# Designing a minibinder for a DUF86 protein

The target is a bacterial DUF86 domain-containing protein.

Target sequence: MDAMILNIERACQAAIDLAQHLVAENHLGAPQSSAELFILLKKVNILSEETTRAMIAMTGFRNVAIHEYRELEIDILRAIAEKEYQSLISFCREAGVKIVV

Starting binder sequence: DERERREHERRKAERRRRAREAGGSSELTLKDLQTDALFGLKQVLKSFADGDEELQAIIPALDRRIAELEA

Predicted starting complex, target first:
């Protein structure tokens, strides 16, 4: 598996794990999907609407990349991934992680 | 890359062991989950940082934040 794809999968899972902790800590229920997870965090204003949409889209890309990796051209996957890493930056900042450049 | 990941996991395991020995909670802390998220982000950004000054500046900032959370 291309190292980029593996790193994206691992980053997505780490974000999901953090989001799951925040949902449980705030007693927001039992989400049935990653999309519901981020929507719950939006409802309590932990995530902005834009970050919520971006994370849902990014986790959808991860699922496609994992299952379609050998059938898609790697340059296309890189172009999509380049658009999607911004969602991870926004998520980390909104989940209470200050990134000071 | 995989060496960095092994070191990251080793440091995380060490923090959990020390928490258990101190008689506290052994569950992953918010800080542990935040460091995992930052580490994952860093590894992704490395794939795109060549030729991108903004990403090249963000990566050291992620390392500094991870170190602060681990302290």
């Amino acid at each position: 598996m291309d190292a980029m794809i593996l790193n994206i999968e691992r980053a997505c899972q780490a974000a999901i794990d953090l989001a799951q902790h925040l949902v449980a800590e705030n007693h927001l229920g039992a989400p049935q999907s990653s999309a519901e997870l981020f929507i719950l965090l939006k409802k309590v204003n932990i995530l902005s609407e834009e970050t919520t949409r971006a994370m849902i889209a990014m986790t959808g890309f991860r699922n496609v990349a994992i299952h379609e990796y050998r059938e898609l051209e790697i340059d296309i996957l890189r172009a999509i991934a380049e658009k999607e890493y911004q969602s991870l930056i926004s998520f980390c900042r909104e989940a209470g992680v200050k990134i000071v450049v | 890359d995989e060496r960095e990941r092994r070191e990251h996991e080793r440091r995380k395991a060490e923090r959990r062991r020390r928490a258990r020995e101190a008689g506290g909670s052994s569950e992953l802390t918010l800080k542990d989950l935040q460091t995992d998220a930052l580490f994952g982000l860093k590894q992704v950004l490395k794939s795109f940082a060549d030729g991108d000054e903004e990403l090249q500046a963000i990566i050291p900032a992620l390392d500094r934040r991870i170190a602060e959370l681990e302290a």

Every structure here is generated by a model, and every effect on binding is a prediction from those structures, not a measurement.

## Helix 2 and the patch around target Y85

What happens when the binder takes on two tryptophans, G40W and V44W? In the starting design, our first baseline, G40 grazes target N7 and A11, while V44 rests against N7 and I8.

The pair is predicted to be neutral and is not kept. W40 meets target R10 and A11, and W44 reaches a broad patch including M58, Y85 and L88, but binder E2 loses its salt bridge to target R10. There seems to be room for bulk, though gains and losses may cancel.

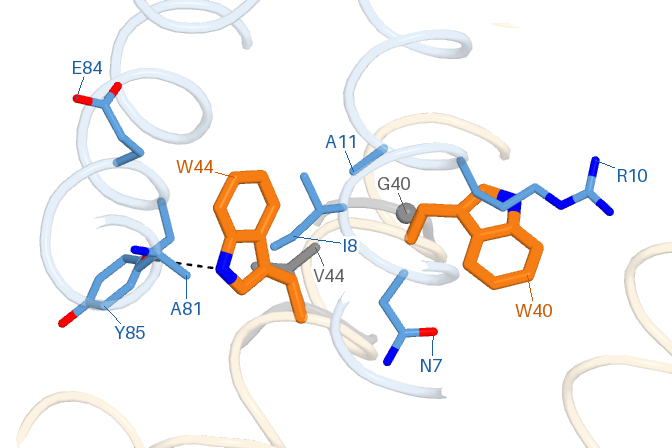
G40W and V44W near target N7, I8, R10, A11 and Y85, with old side chains gray, new ones orange and target residues blue. Only one of the repeated predictions is pictured each time, with dashes for its possible hydrogen bonds; the text goes by what most predictions agree on, which may be fewer bonds.

How does tryptophan fare one position along, as L45W? The binder's leucine lies against target Y85 and I89.

This swap is predicted to be strongly deleterious, and the binder can no longer be placed reliably. A large, rigid ring probably does not fit the space that leucine fills.

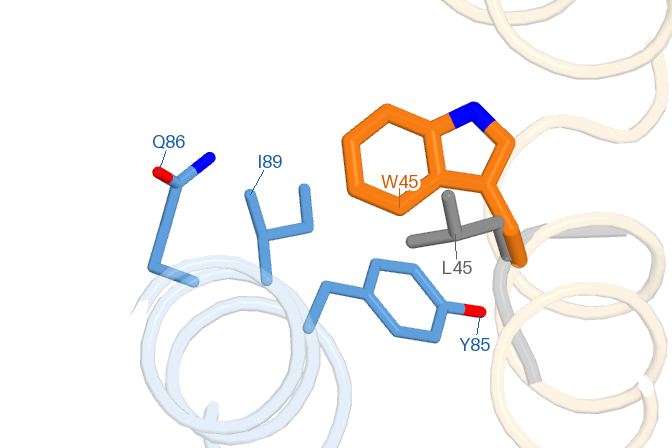
L45W beside target Y85, Q86 and I89.

What if F48N trades a ring for a small amide? Binder F48 sits among target M4, A81, E82 and Y85.

The predicted effect is deleterious. N48 still reaches M4 and Y85 but lets go of A81 and E82, suggesting that this patch prefers a broad nonpolar face to a short polar group.

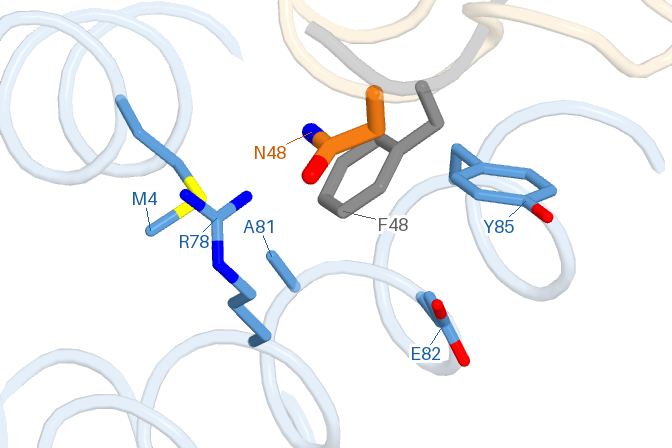
F48N among target M4, A81, E82 and Y85.

## The flanking helices and their neighbors

What do R5Q and D52M do together? On helix 1, binder R5 leans on target R10, bringing like charges close, while D52, in a binder loop, just brushes target Y85.

The step is predicted to be strongly deleterious, leaving no dependable bound arrangement. Removing a repulsion sounds helpful, but there are no new contacts to interpret, and neither swap can be blamed individually.

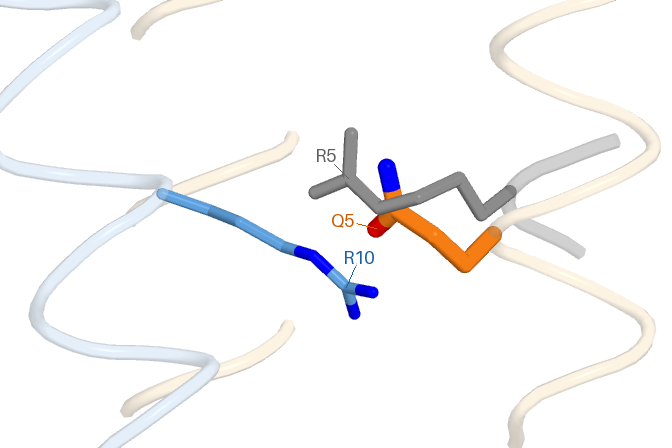
R5Q next to target R10.

How about R5W alone? It replaces the same arginine beside target R10 with an uncharged ring.

Here the prediction is neutral, and the baseline stays. W5 lies against R10 and hydrogen-bonds to target N7, while binder R65 loosens against target K98. The neighboring positive charges do not appear to be a major liability.

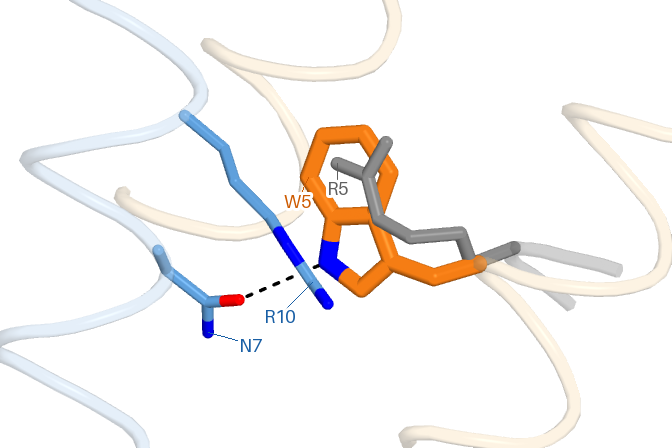
R5W with target N7 and R10.

On helix 3, what comes of L55W and A57T? Binder L55 touches target Y85, and A57 is only just within reach of V101.

Together they are predicted to be deleterious. Yet W55 adds contact with target E82 and a hydrogen bond to Y85, and T57 settles against V101. Binder L45 does lose target I89, so the added bulk may disturb nearby packing, but the contacts offer no clear explanation.

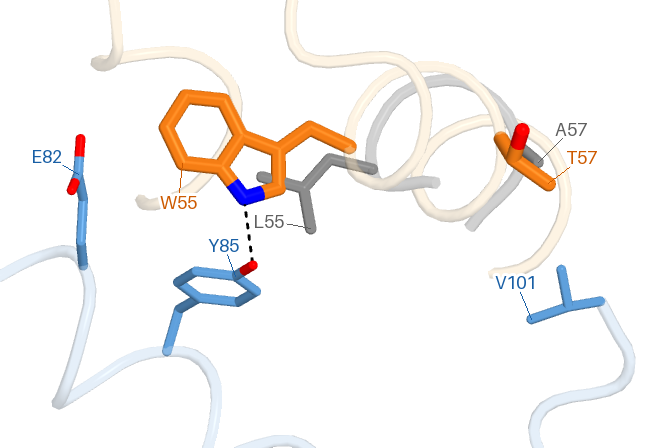
L55W and A57T near target E82, Y85 and V101.

What follows from combining D36E, L45A, L62E and R64A? Binder D36 skims target A14, L45 meets Y85 and I89, L62 covers I99, and R64 hydrogen-bonds to the backbone of V100.

A strongly deleterious effect is predicted, with no trustworthy placement of the binder. Shrinking one leucine, replacing another with a charge and removing a hydrogen-bond donor could each contribute.

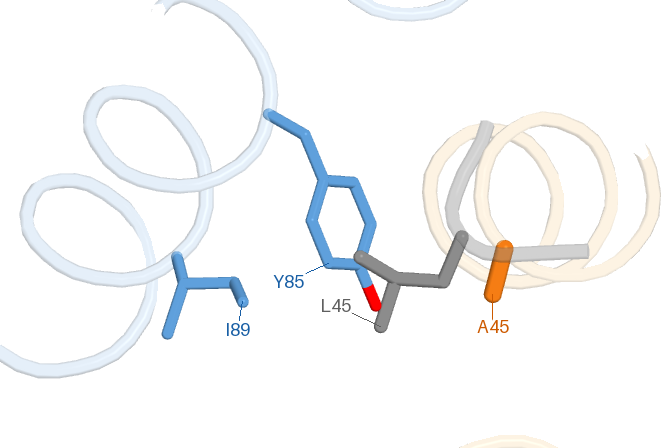
L45A opposite target Y85 and I89.

## Along helix 2, from target H21 to R78

How does the binder respond to L33K, A37V, G40E and S47D? Its L33 lies across target D17, L18 and H21. The others make only glancing contact: A37 with target A14, L18 and C92, G40 with N7 and A11, and S47 with M4 and R78.

This set is predicted to be beneficial, and all four swaps enter the baseline. V37 nestles against target A14, A15 and C92, E40 lies along R10 and A11, and D47 makes a backbone hydrogen bond with R78. K33 retains L18 and H21. Valine plausibly fills a shallow hollow, while the acids complement the target's arginines, although binder E2 loses its salt bridge. No single swap can claim the gain.

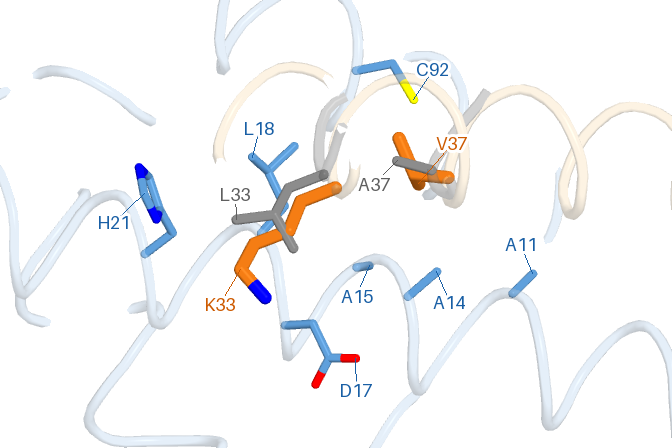
L33K and A37V facing target A14, A15, D17, L18, H21 and C92.

Does T29I make a difference? The binder's threonine already touches target H21.

The swap is predicted to be beneficial and is carried forward. I29 keeps that partner, perhaps covering its ring better with a larger nonpolar surface. Nearby, binder S26 gains a hydrogen bond to target E25, and binder K33 shifts from H21 to D17, so a local adjustment may also help.

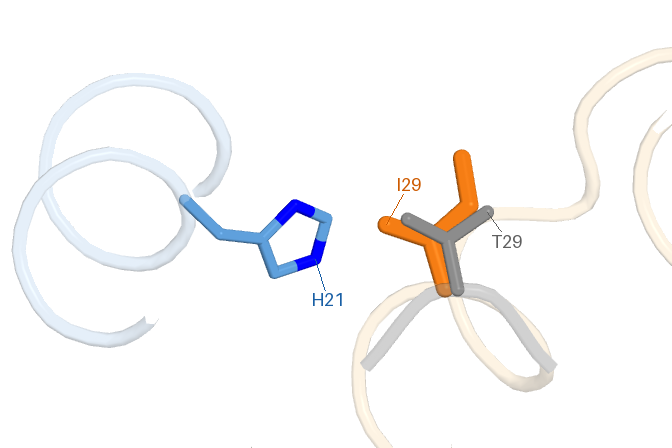
T29I beside target H21.

What about Q34L, V37I, L41F and D47W, all toward greasier side chains? Binder Q34 contacts target L18 and V97, V37 meets A14, A15 and C92, and L41 meets L88 and I89. D47 now only brushes target M4, N7 and R78.

The prediction is strongly deleterious, and the binder's position becomes uncertain. Enlarging several residues on an already fitted face may overcrowd it.

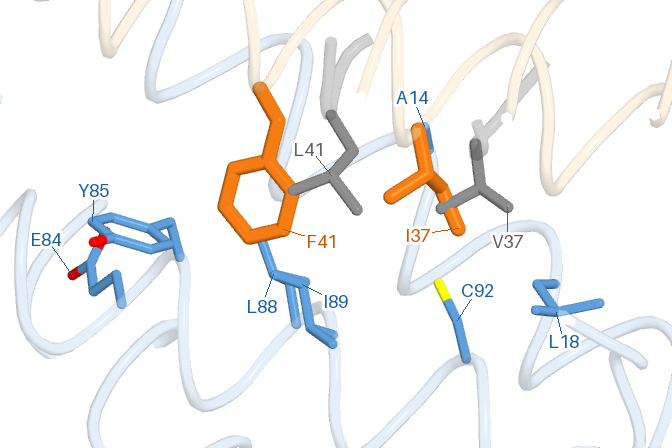
V37I and L41F near target A14, L18, L88, I89 and C92.

What if R5Q, S26M, F48Y and A61T arrive together? Binder R5 adjoins target R10, S26 hydrogen-bonds to E25, F48 fills the patch around M4 and Y85, and A61 rests on V101.

This step is predicted to be strongly deleterious, yielding no reliable complex. Methionine cannot replace serine's hydroxyl, and tyrosine brings a hydroxyl into a snug site, but the responsible change is not isolated.

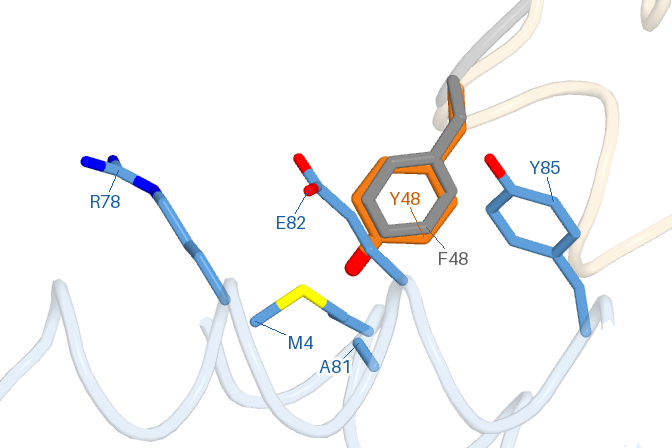
F48Y among target M4, R78, A81, E82 and Y85.

## The target's tail and the surface beside it

What does a positive charge do in I58K? The binder's isoleucine has only faint contact with target I89 and V101.

Lysine is predicted to be deleterious. It hardly engages the target either, but its neighbors lose partners: binder L55 leaves target Y85, A61 leaves V101, and L62 leaves I99. I58 may help position helix 3 despite making little contact itself.

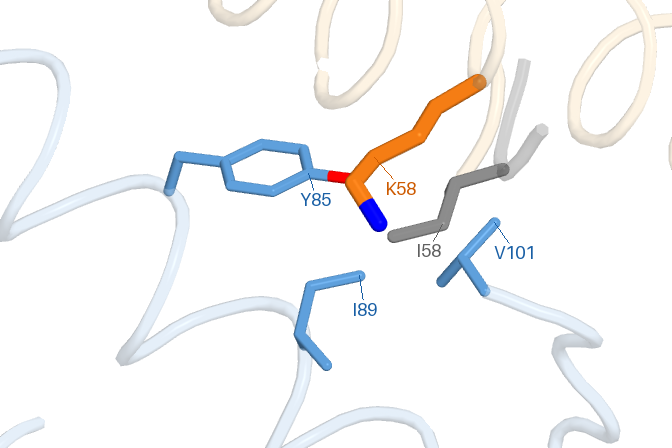
I58K near target Y85, I89 and V101.

How do L28A and A61S play out? Binder L28 has no consistent target partner, while A61 sits against target V101.

The pair comes out as deleterious in the prediction. A28 stays clear of the target. S61 hydrogen-bonds to the backbone of target V100, but binder R64 loses its own bond there. That may be a poor exchange, though an effect of L28A within the binder cannot be excluded.

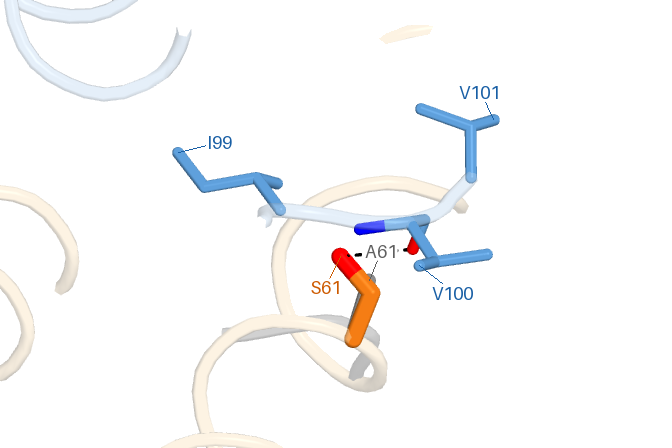
A61S alongside target I99, V100 and V101.

And if A61S is paired with R65A? Besides A61's contact with target V101, this involves binder R65, which lies along target K98 and hydrogen-bonds to its backbone.

The predicted effect is again deleterious. S61 bonds to V100 as R64 lets go, and A65 scarcely reaches K98. The recurring exchange casts suspicion on serine, while losing arginine's reach probably has its own cost.

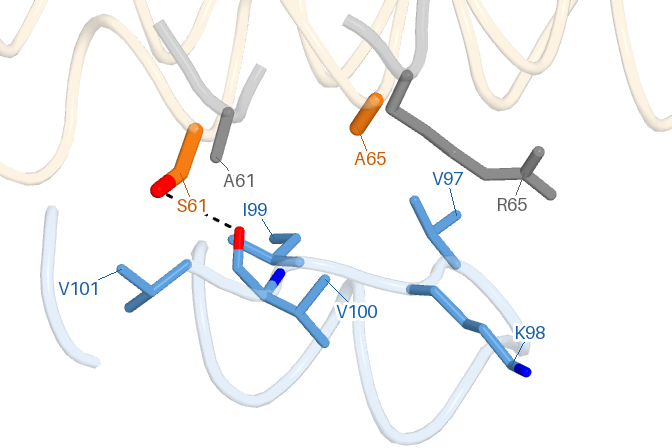
A61S and R65A along target V97 through V101.

What happens when K33L restores the original leucine and L38A trims another? Binder K33 currently touches target D17 and L18, and L38 touches V97 and I99.

The combination is predicted to be beneficial and becomes the baseline. L33 spans target D17, L18 and H21, while A38 only grazes V97. Binder S26 gains a hydrogen bond to target H21, Q34 gains one to the A95 backbone, and L41 reaches C92, though some tail contacts loosen. Leucine may suit its patch better, or alanine may let helix 2 settle closer; this step cannot separate the two.

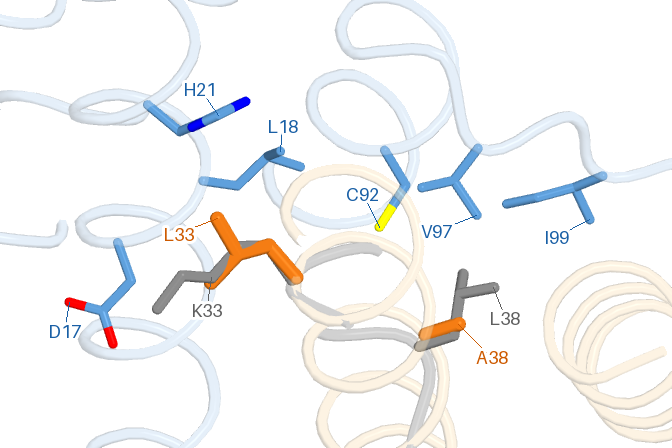
K33L and L38A with target D17, L18, H21, V97 and I99.

Where do V37S, Q43Y, D47E and A61E lead? Binder V37 sits against target A14, A15 and C92, and D47 has a backbone hydrogen bond with R78. Q43 lightly touches target N7, as A61 does I99 through V101.

They are predicted to be strongly deleterious, with no convincing placement on the target. Putting a small polar serine in valine's nonpolar hollow is one plausible cause among several.

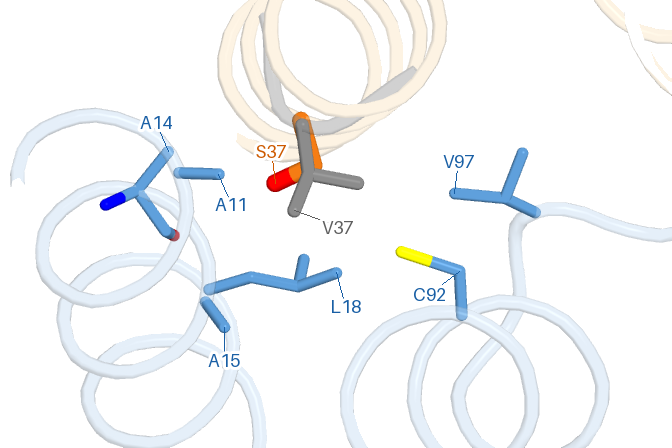
V37S facing target A14, A15, L18 and C92.

What does A61Q do by itself? The binder's alanine only skims target I99, V100 and V101.

This swap is predicted to be deleterious. Q61 contacts V100 and hydrogen-bonds to its backbone, and once more R64's bond disappears. Binder V37 also slips from target A15 and C92 toward L18. As with serine, a polar group here seems to compete with an existing interaction.

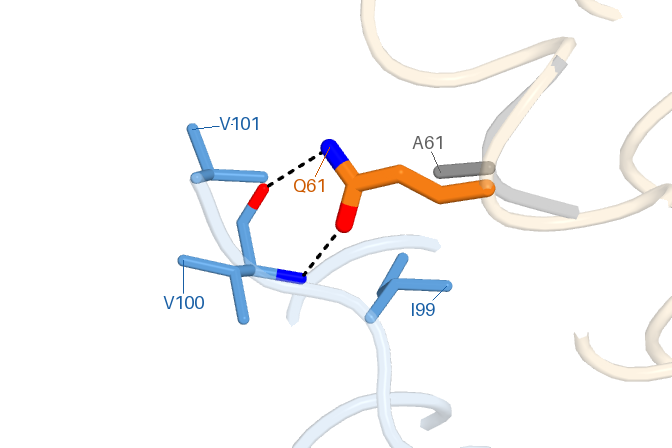
A61Q beside target I99, V100 and V101.

## What this target wants from a binder

The best design carries T29I, A37V, L38A, G40E and S47D. It is predicted to be far better than the start, with a confidently modelled interface.

Final binder sequence: DERERREHERRKAERRRRAREAGGSSELILKDLQTDVAFELKQVLKDFADGDEELQAIIPALDRRIAELEA

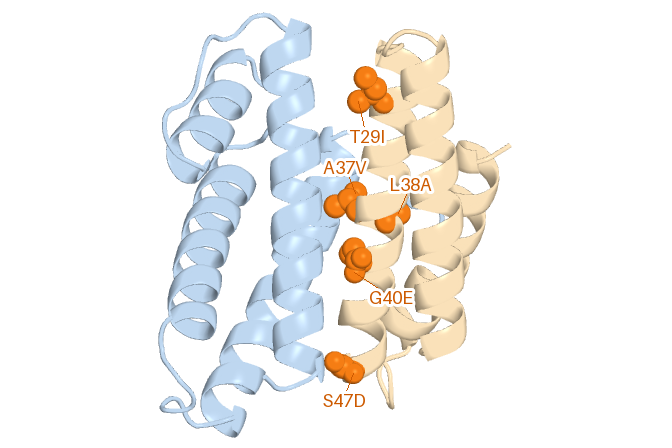
The whole final complex, with the target pale blue, the binder pale orange and side chains that differ from the start as orange spheres.

The predictions favor an interface carried by helix 2, with nonpolar side chains sized to their sites. Binder I29, L30 and L33 gather around target H21, V37 fits against A14, A15 and C92, L41 and L45 cover the surface around I89, and F48 spreads between M4 and Y85. Small A38 and acidic E40 and D47, the acids near target R10 and R78, belong to favored combinations but are untested alone. Binder S26 and Q34 add hydrogen bonds.

On helix 3, the predictions favor nonpolar L55, I58 and L62, a small alanine at 61, and arginines at 64 and 65 that reach the backbone of the target's tail. They argue against tryptophan at 45, a small polar residue at 48, lysine at 58 and polar groups at 61 that compete with R64. Extra contact alone is not enough: a new interaction has to be weighed against the packing and hydrogen bonds it displaces.